# Side chains at the interface of a minibinder and a DUF4265 protein

The target was a DUF4265 domain-containing protein from Gammaproteobacteria.

Target sequence: MPQTKLEVELPESDWHNYGSETLWATHVEGDIYRIDNVPVFAYGLACGDQVRVVIEEGRGFPVVEEVTSGGGHSTYRLMMPSRRGAENNPEFERYWKPLEEIGCSFEGHDATVIAIDVPPHADIYQAYSLLQAGEDNGVWSFEEGHCGHQLKG

Starting binder: NDDGEVVTFTYRFKTKDREFEVTVELTEEEINKNFYLRLRRKIRKKLKGKLTIEELLDLDQELRKIR

Structure prediction before any mutation:
């Protein structure tokens, strides 16, 4: 199935200036799509989630209405200090490498915001600990976008 | 308290076995710019040294509701 774009409306009062975010998705059935990339600004969404959309004539893309089935991924975002992005940054590489080794990936929005995917097979507690280590050492600040993992407890 | 005016927010967090109540202050600048991000960060900063990682994951899910 070819990929298509979806639009996610973003609430006001987020720390960014965007009213919406565009995501890549694959049509599943009816008005249900599966998200194919890592959300950067949206809360409550992760790569692999299935969502219901609203399709209206005159709109550029279908608009996400709700998550209908979780894909088991978690989404985090890193806020990098100014003038330090992920590219050509040995300090980032040092703290990122353990996350990559457990299966995480990232997508850069720009030099200051990086979206992190934690796939279902990665240990979410270990991923959290590694994210916290980077924050404790001043490499990044981080925030949960969505935790789709099943937690102990 | 007025060093650029601050507003105090109280947040209560419950785990299975424990309850926490923390108070954080935000300046007028923080309230007018990045309010929810700053509020969530200050709450988490006050609690993270007191919580296990499991509790921190629960806290993050609750803090996500602040937007």
């Amino acid at each position: 199935m070819p990929q298509t774009k979806l639009e996610v409306e973003l609430p006001e009062s987020d720390w960014h200036n965007y009213g919406s975010e565009t995501l890549w998705a694959t049509h599943v059935e009816g008005d249900i799509y599966r998200i194919d990339n890592v959300p950067v600004f949206a809360y409550g969404l992760a790569c692999g989630d299935q969502v219901r959309v609203v399709i209206e004539e005159g709109r550029g893309f279908p608009v996400v209405e709700e998550v209908t089935s979780g894909g088991g991924h978690s989404t985090y975002r890193l806020m990098m200090p100014s003038r330090r992005g992920a590219e050509n940054n040995p300090e980032f590489e040092r703290y990122w490498k353990p996350l990559e080794e457990i299966g995480c990936s990232f997508e850069g929005h720009d030099a200051t915001v990086i979206a992190i995917d934690v796939p279902p097979h990665a240990d979410i507690y270990q991923a959290y600990s590694l994210l916290q280590a980077g924050e404790d050492n001043g490499v990044w600040s981080f925030e949960e976008g969505h935790c789709g993992h099943q937690l102990k407890g | 308290n007025d060093d650029g005016e601050v507003v105090t927010f109280t947040y209560r967090f419950k785990t299975k076995d424990r309850e926490f109540e923390v108070t954080v202050e935000l300046t007028e600048e923080e309230i007018n710019k990045n309010f929810y991000l700053r509020l969530r960060r200050k709450i988490r900063k006050k609690l993270k040294g007191k919580l296990t990682i499991e509790e921190l994951l629960d806290l993050d899910q609750e803090l996500r509701k602040i937007r």

Every structure and effect on binding here is a model's prediction, and none was measured.

## Along binder helices 2 and 3

We began with Y36H, K48N and L56S in the binder, and predicted binding went down. Y36 had rested on target S13, K48 had formed salt bridges with target E135 and D136, and L56 had lain against target Y128. The candidate could not be placed reliably, so lost charge pairing and packing were only plausible explanations.

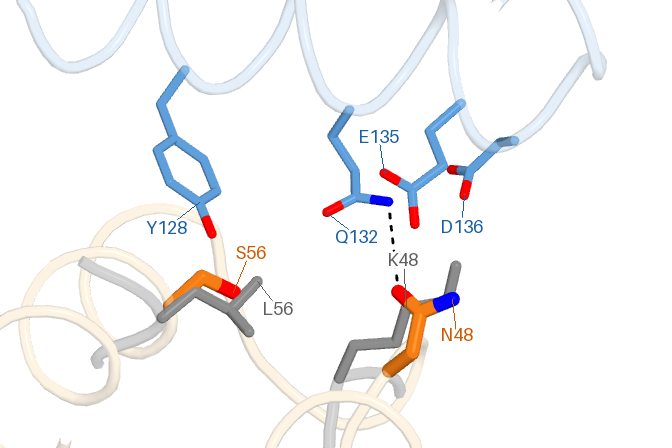
Binder substitutions K48N and L56S near target Y128, Q132, E135 and D136, with old side chains gray, new ones orange and target residues blue. The close-ups each come from a single predicted structure, whose polar contacts are dashed; the text goes by what most predictions agree on, which may be fewer bonds.

Next we compared L37Q, E54M, L56I and D58N with the working design, and the predicted advantage lay with the working design. Binder L37, E54 and L56 had leaned on the target's aromatic W15, Y125 and Y128, respectively, while D58 only grazed target L151. With no dependable model of the new complex, no single substitution could be blamed.

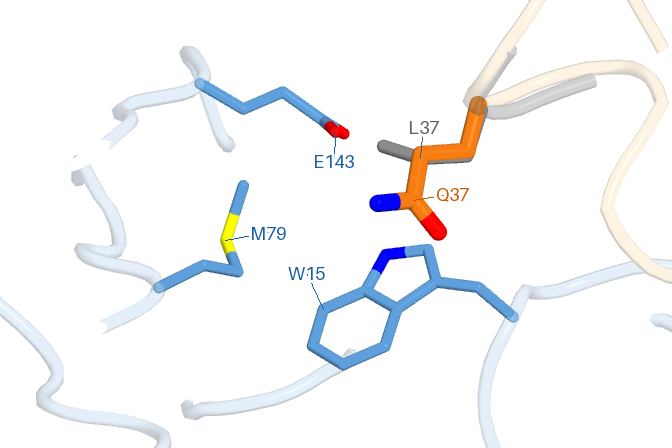
L37Q, overlaid on the earlier pose, near target W15, M79 and E143.

Predicted affinity following L37E, R40V, R41S and I53L turned out lower. Binder R40 had hydrogen-bonded to target Y43 and paired with target E143, and I53 had touched target Y125 and Y128. The new pose was uncertain, but removing two arginines and adding a glutamate probably suited this acidic surface poorly.

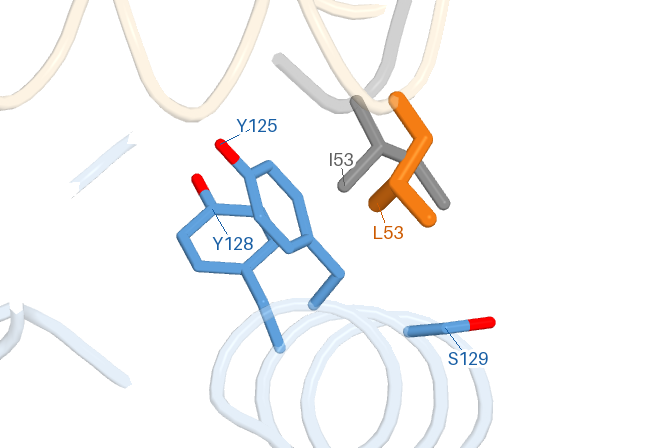
I53L beside target Y125, Y128 and S129.

## Around target E144 and the chain ends

As a result of D58R and Q61S, predicted affinity increased, and this candidate became the working design. Both old side chains had hardly reached the target. The longer R58 now lay against target L151 and hydrogen-bonded to the backbone of K152, while the small hydroxyl-bearing S61 bonded to target E144. Binder L57 also reached target I124, although N34 lost its bond to the target's W15 backbone. Either substitution, or both, could have supplied the gain.

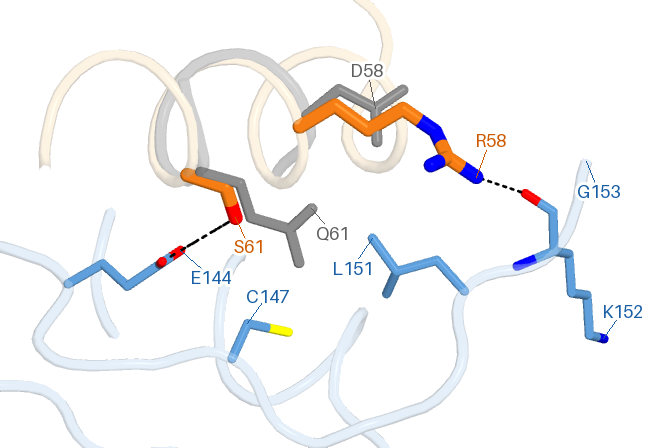
D58R and Q61S with target E144, C147, L151, K152 and G153.

When N34D and R67K were introduced, the model's verdict was essentially no change, and we kept the working design. Binder D34 gained hydrogen bonds to target S13, W15 and the D14 backbone, but brought its negative charge close to that of D14. Neither residue at binder position 67 held a lasting contact. Repulsion and lost packing elsewhere may have offset the new bonds.

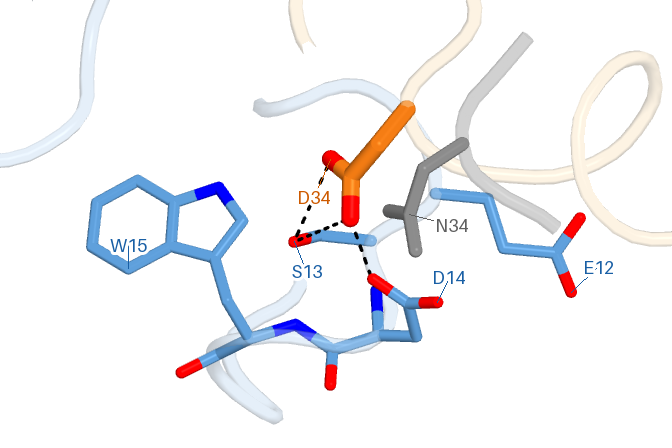
N34D near target E12, S13, D14 and W15, with the old binder overlaid on the new pose.

## The target helix carrying Y125 and Y128

With Y36F, E54D and L57V, predicted binding fell. Binder residue 36 let go of target D14, and D54 kept target Y125 but lost K152. V57 still touched target Y125, Y128 and L151, yet no longer reached I124. Shorter side chains may have left this patch less well filled.

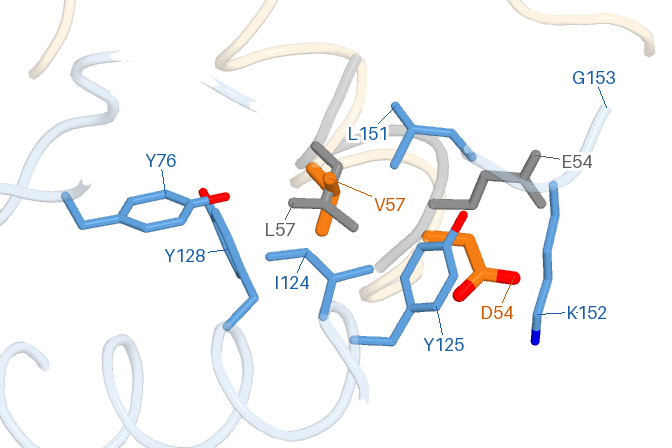
L57V and E54D among target I124, Y125, Y128, L151 and K152.

Setting R44K, K45R and E54D against the working design gave a large predicted advantage to the candidate, and we carried all three forward. Binder K44 hydrogen-bonded to target Y128 and Q132, giving up the arginine's contacts with E135 and F142, while binder R40 picked up E135 and the F142 backbone. R45, like the lysine before it, had no stable partner. D54 hydrogen-bonded to target Y125 and the G153 backbone. It had made neither bond in the previous candidate, so its value seemed to depend on the accompanying residues.

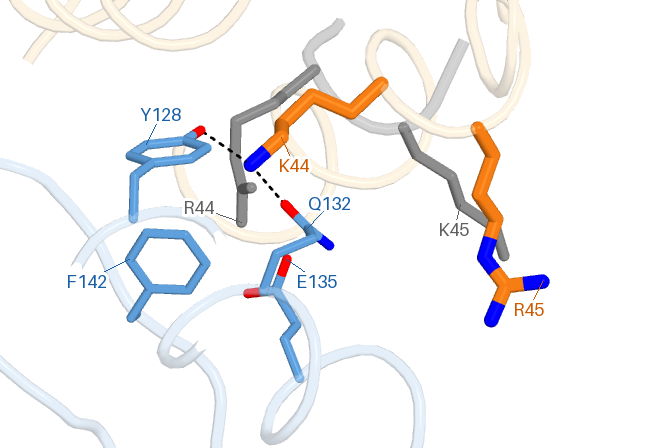
R44K and K45R with target Y128, Q132, E135 and F142.

Computed affinity after K44S, I53V, R58W and R64K came out far lower, and the model found no convincing arrangement. Binder R64 had packed against target Y43, paired with E144 and bonded to the G145 backbone. Lysine keeps the charge but lacks arginine's flat, multi-donor head, and serine at 44 was probably too short to reach target Y128 and Q132.

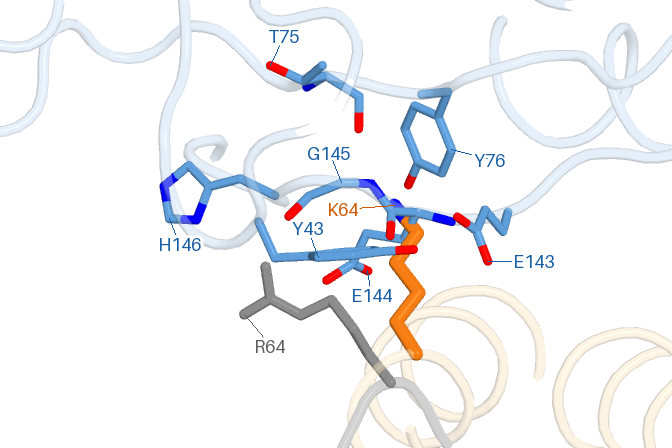
R64K, overlaid on the earlier pose, near target Y43, E143, E144 and G145.

The substitutions I53L, L57T, R58F and D60M caused a large drop in predicted affinity. The binder shifted: T57 bonded to target E144 and kept L151, but left I124, Y125 and Y128, which binder L53 now covered. F58 lost its hold, and M60 moved from target Y128 to Y43. A small polar residue at 57 may have been a poor anchor for this hydrophobic patch.

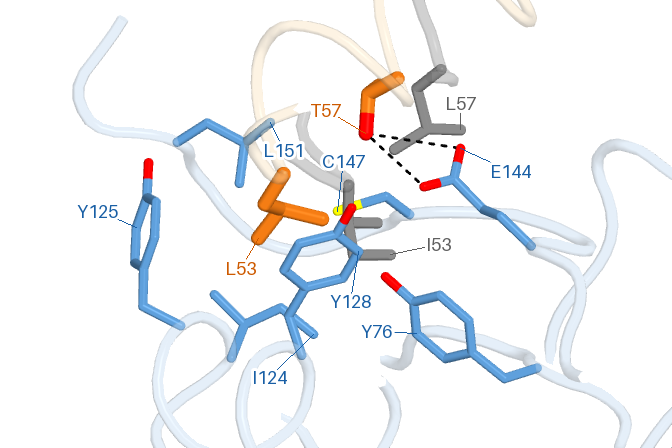
L57T and I53L near target I124, Y125, Y128, E144 and L151, with the old binder overlaid on the new pose.

## The target's acidic strand and D14 loop

For R41I, L57I, S61E and R67F, the predicted verdict was severe impairment. Binder I41 lost target E135, and I57 exchanged target I124 for C147. E61 bonded to the C147 backbone but set a negative charge beside target E144. F67 abandoned everything R67 had held in the working design, including salt bridges to target D14 and E143. Charge mismatch was a likely contributor.

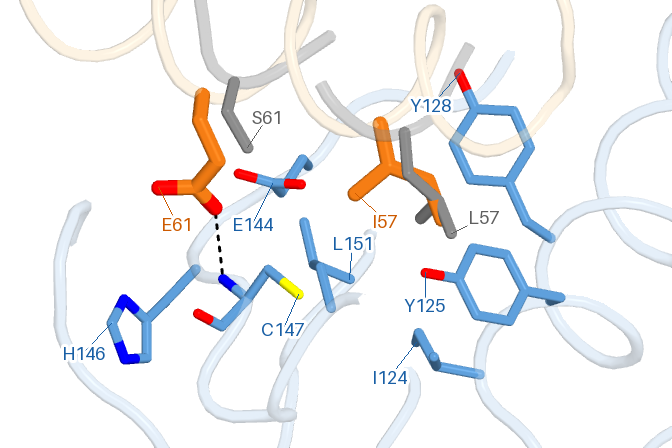
L57I and S61E among target I124, Y125, Y128, E144, C147 and L151.

With R41N, D60T and S61E, expected binding went sharply down. Binder R41 had touched target E135, and D60 and S61 had hydrogen-bonded to target Y128 and E144, respectively. No trustworthy pose emerged, though repulsion between binder E61 and target E144 was again a reasonable suspect.

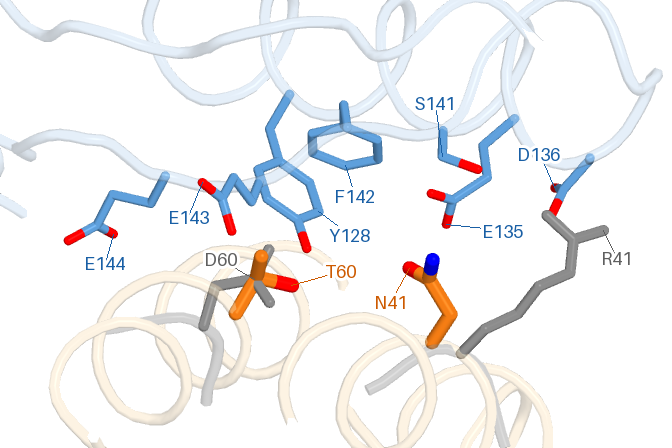
D60T and R41N, overlaid on the earlier pose, near target Y128, E135 and E144.

N34G, I53L and D60A versus the working design was roughly a predicted tie, so nothing was adopted. Binder residue 34 still just brushed target D14, and L53 covered the same target tyrosines as isoleucine had. A60 left target Y128 and touched E144. The aspartate's hydrogen bond thus looked dispensable, perhaps because its charge near target E144 had carried a cost.

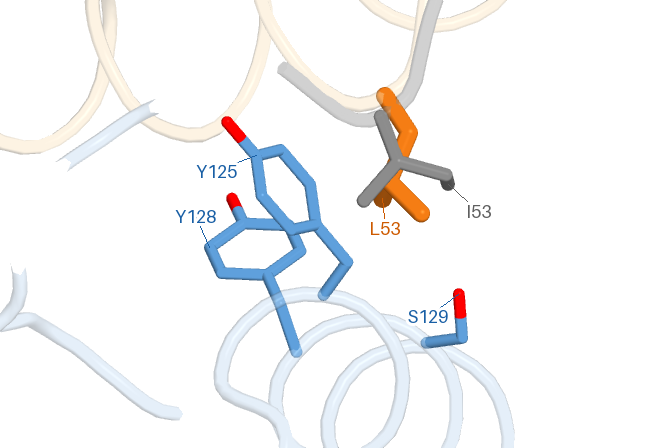
I53L against target Y125, Y128 and S129.

## The faces of target Y125 and Y128

Modelled affinity following N34G and L56M proved lower. Binder G34 remained marginal, and M56 lay on target Y128 as leucine had. Binder R40 switched from target E135 to E143, but it had done so in the tie as well, so the contacts did not clearly explain the decline.

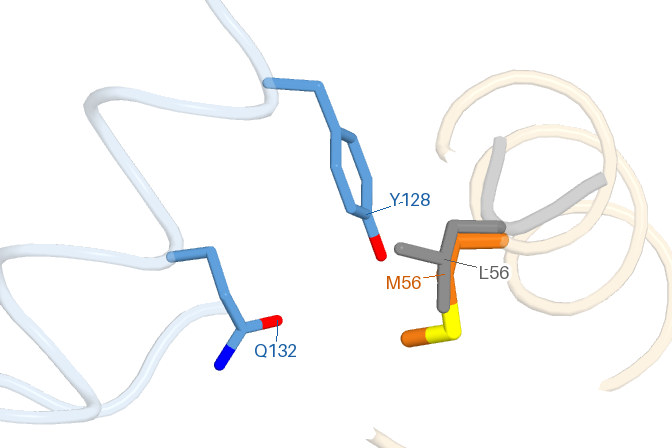
L56M beside target Y128 and Q132.

As a result of N34G, I53L and S61H, predicted affinity decreased steeply. Binder L53 slid from target Y128 toward S129 while keeping Y125, and H61 both bonded to and pressed against target E144. The tied candidate had shared the first two substitutions, which pointed to the bulkier histidine, the absence of D60A, or both.

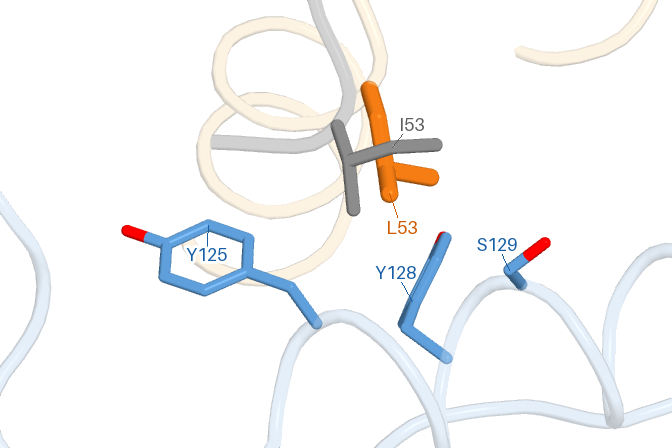
I53L with target Y125, Y128 and S129.

Introducing F35L, I53F and R64I brought a verdict of strongly impaired predicted binding, with no settled pose. Binder F35 had scarcely met target D14. Phenylalanine at 53 may have crowded target Y125 and Y128, while isoleucine at 64 could supply neither the salt bridge to target E144 nor the side-chain bond to the G145 backbone.

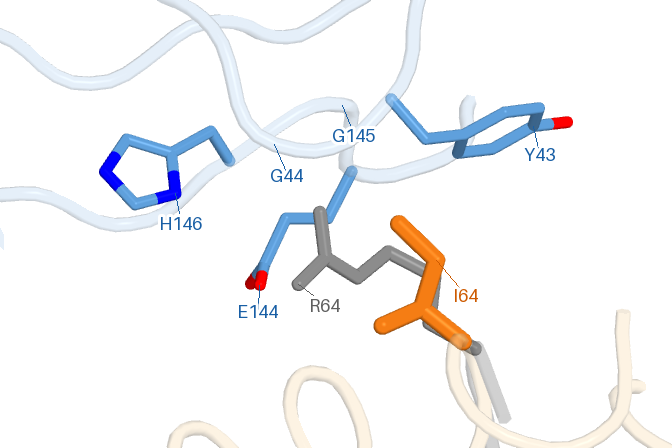
R64I near target Y43, G44, E144, G145 and H146.

After K44R, D60K and S61Q, computed binding fell a long way, and the binder's placement was unresolved. Two substitutions restored starting residues, and all three enlarged side chains that had hydrogen-bonded to target Y128, Q132 or E144. Crowding was possible, and adding positive charge was evidently not enough.

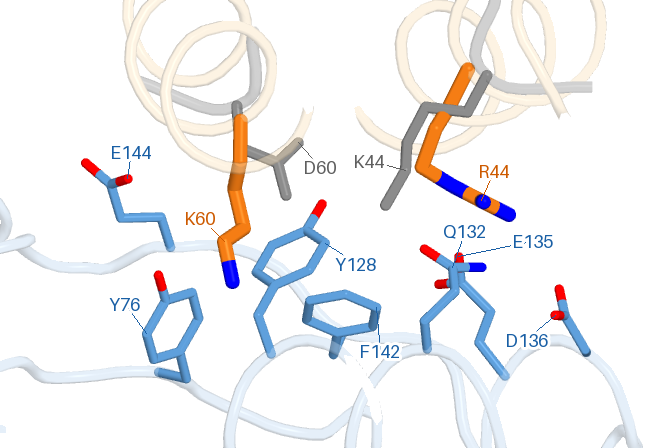
D60K and K44R, overlaid on the earlier pose, near target Y128, Q132, E135 and E144.

We weighed Y36F, I53L, L56Q and D60A against the working design; the predicted advantage went to the candidate, which took its place. Binder residue 36 moved from target E143 to D14, packing there and bonding through its backbone, and binder N34 and L37 also bonded to D14. L53 touched target Y125 and S129, while Q56 and A60 lay on Y128, without the former aspartate's hydrogen bond. Relative to the tie, this candidate kept N34 and added Y36F and L56Q, so those differences probably mattered, though none was isolated.

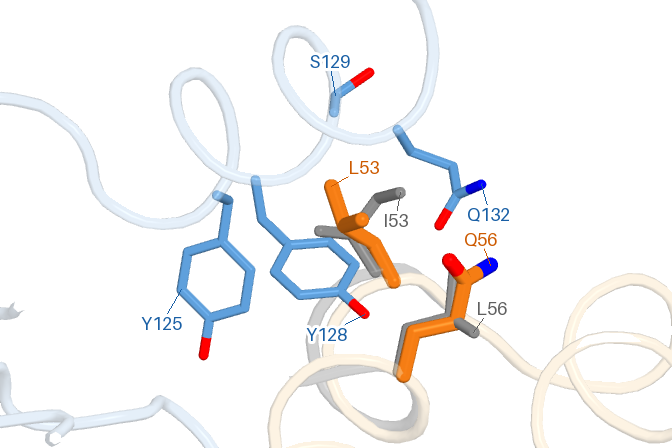
I53L and L56Q along target Y125, Y128, S129 and Q132.

Predicted affinity following R40N, R41L and D54Y turned out much lower. Binder R40 had paired with target E143, R41 had bonded to target S141, and D54 had bridged target Y125 and G153. The complex could not be modelled with confidence, but losing both positive charges and replacing a compact carboxylate with a ring plausibly disrupted these links.

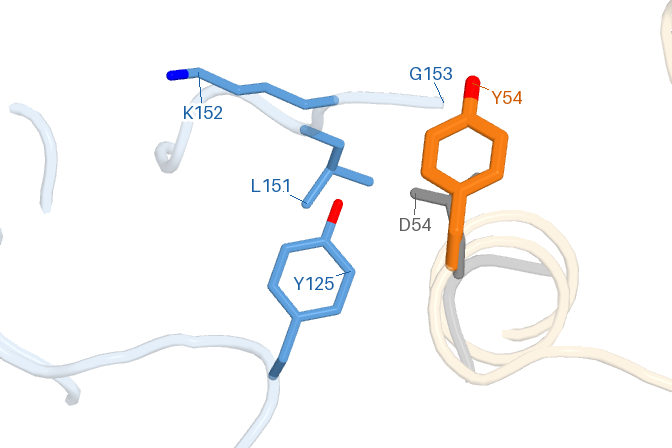
D54Y near target Y125, L151, K152 and G153.

## What the target asked of a binder

The best design carried Y36F, R44K, K45R, I53L, E54D, L56Q, D58R, D60A and Q61S. It had a confidently modelled interface and was predicted to bind far better than the start.

Final binder: NDDGEVVTFTYRFKTKDREFEVTVELTEEEINKNFFLRLRRKIKRKLKGKLTLDEQLRLASELRKIR

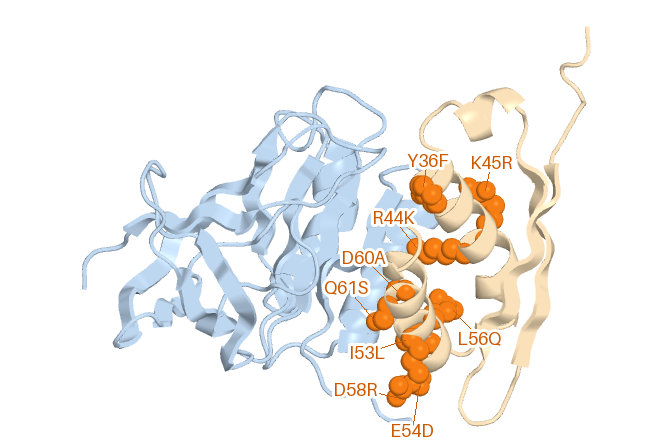
The final complex, with the target pale blue, the binder pale orange and side chains that differ from the start as orange spheres.

Because substitutions always came in groups, preferences at single positions remained inferences. The predictions favored positive side chains facing the target's acids: binder R40 at E143, K44 at E135, K48 at D136 and R64 at E144. They also favored R41 bonding to target S141, and the start of binder helix 2, around F36, settling against target D14.

On helix 3, they favored leucines at binder positions 53 and 57 against the target's tyrosines, with Q56 and a small A60 over target Y128. Around that patch, the preferred residues were a short hydrogen-bonding D54 for target Y125 and G153, a long R58 for target L151, and a small S61 for target E144.

The predictions argued against candidates that replaced binder R40, R41 or R64, swapped L57 for a beta-branched residue, put aromatic rings at 53, 54 or 58, or placed bulk or negative charge at 61.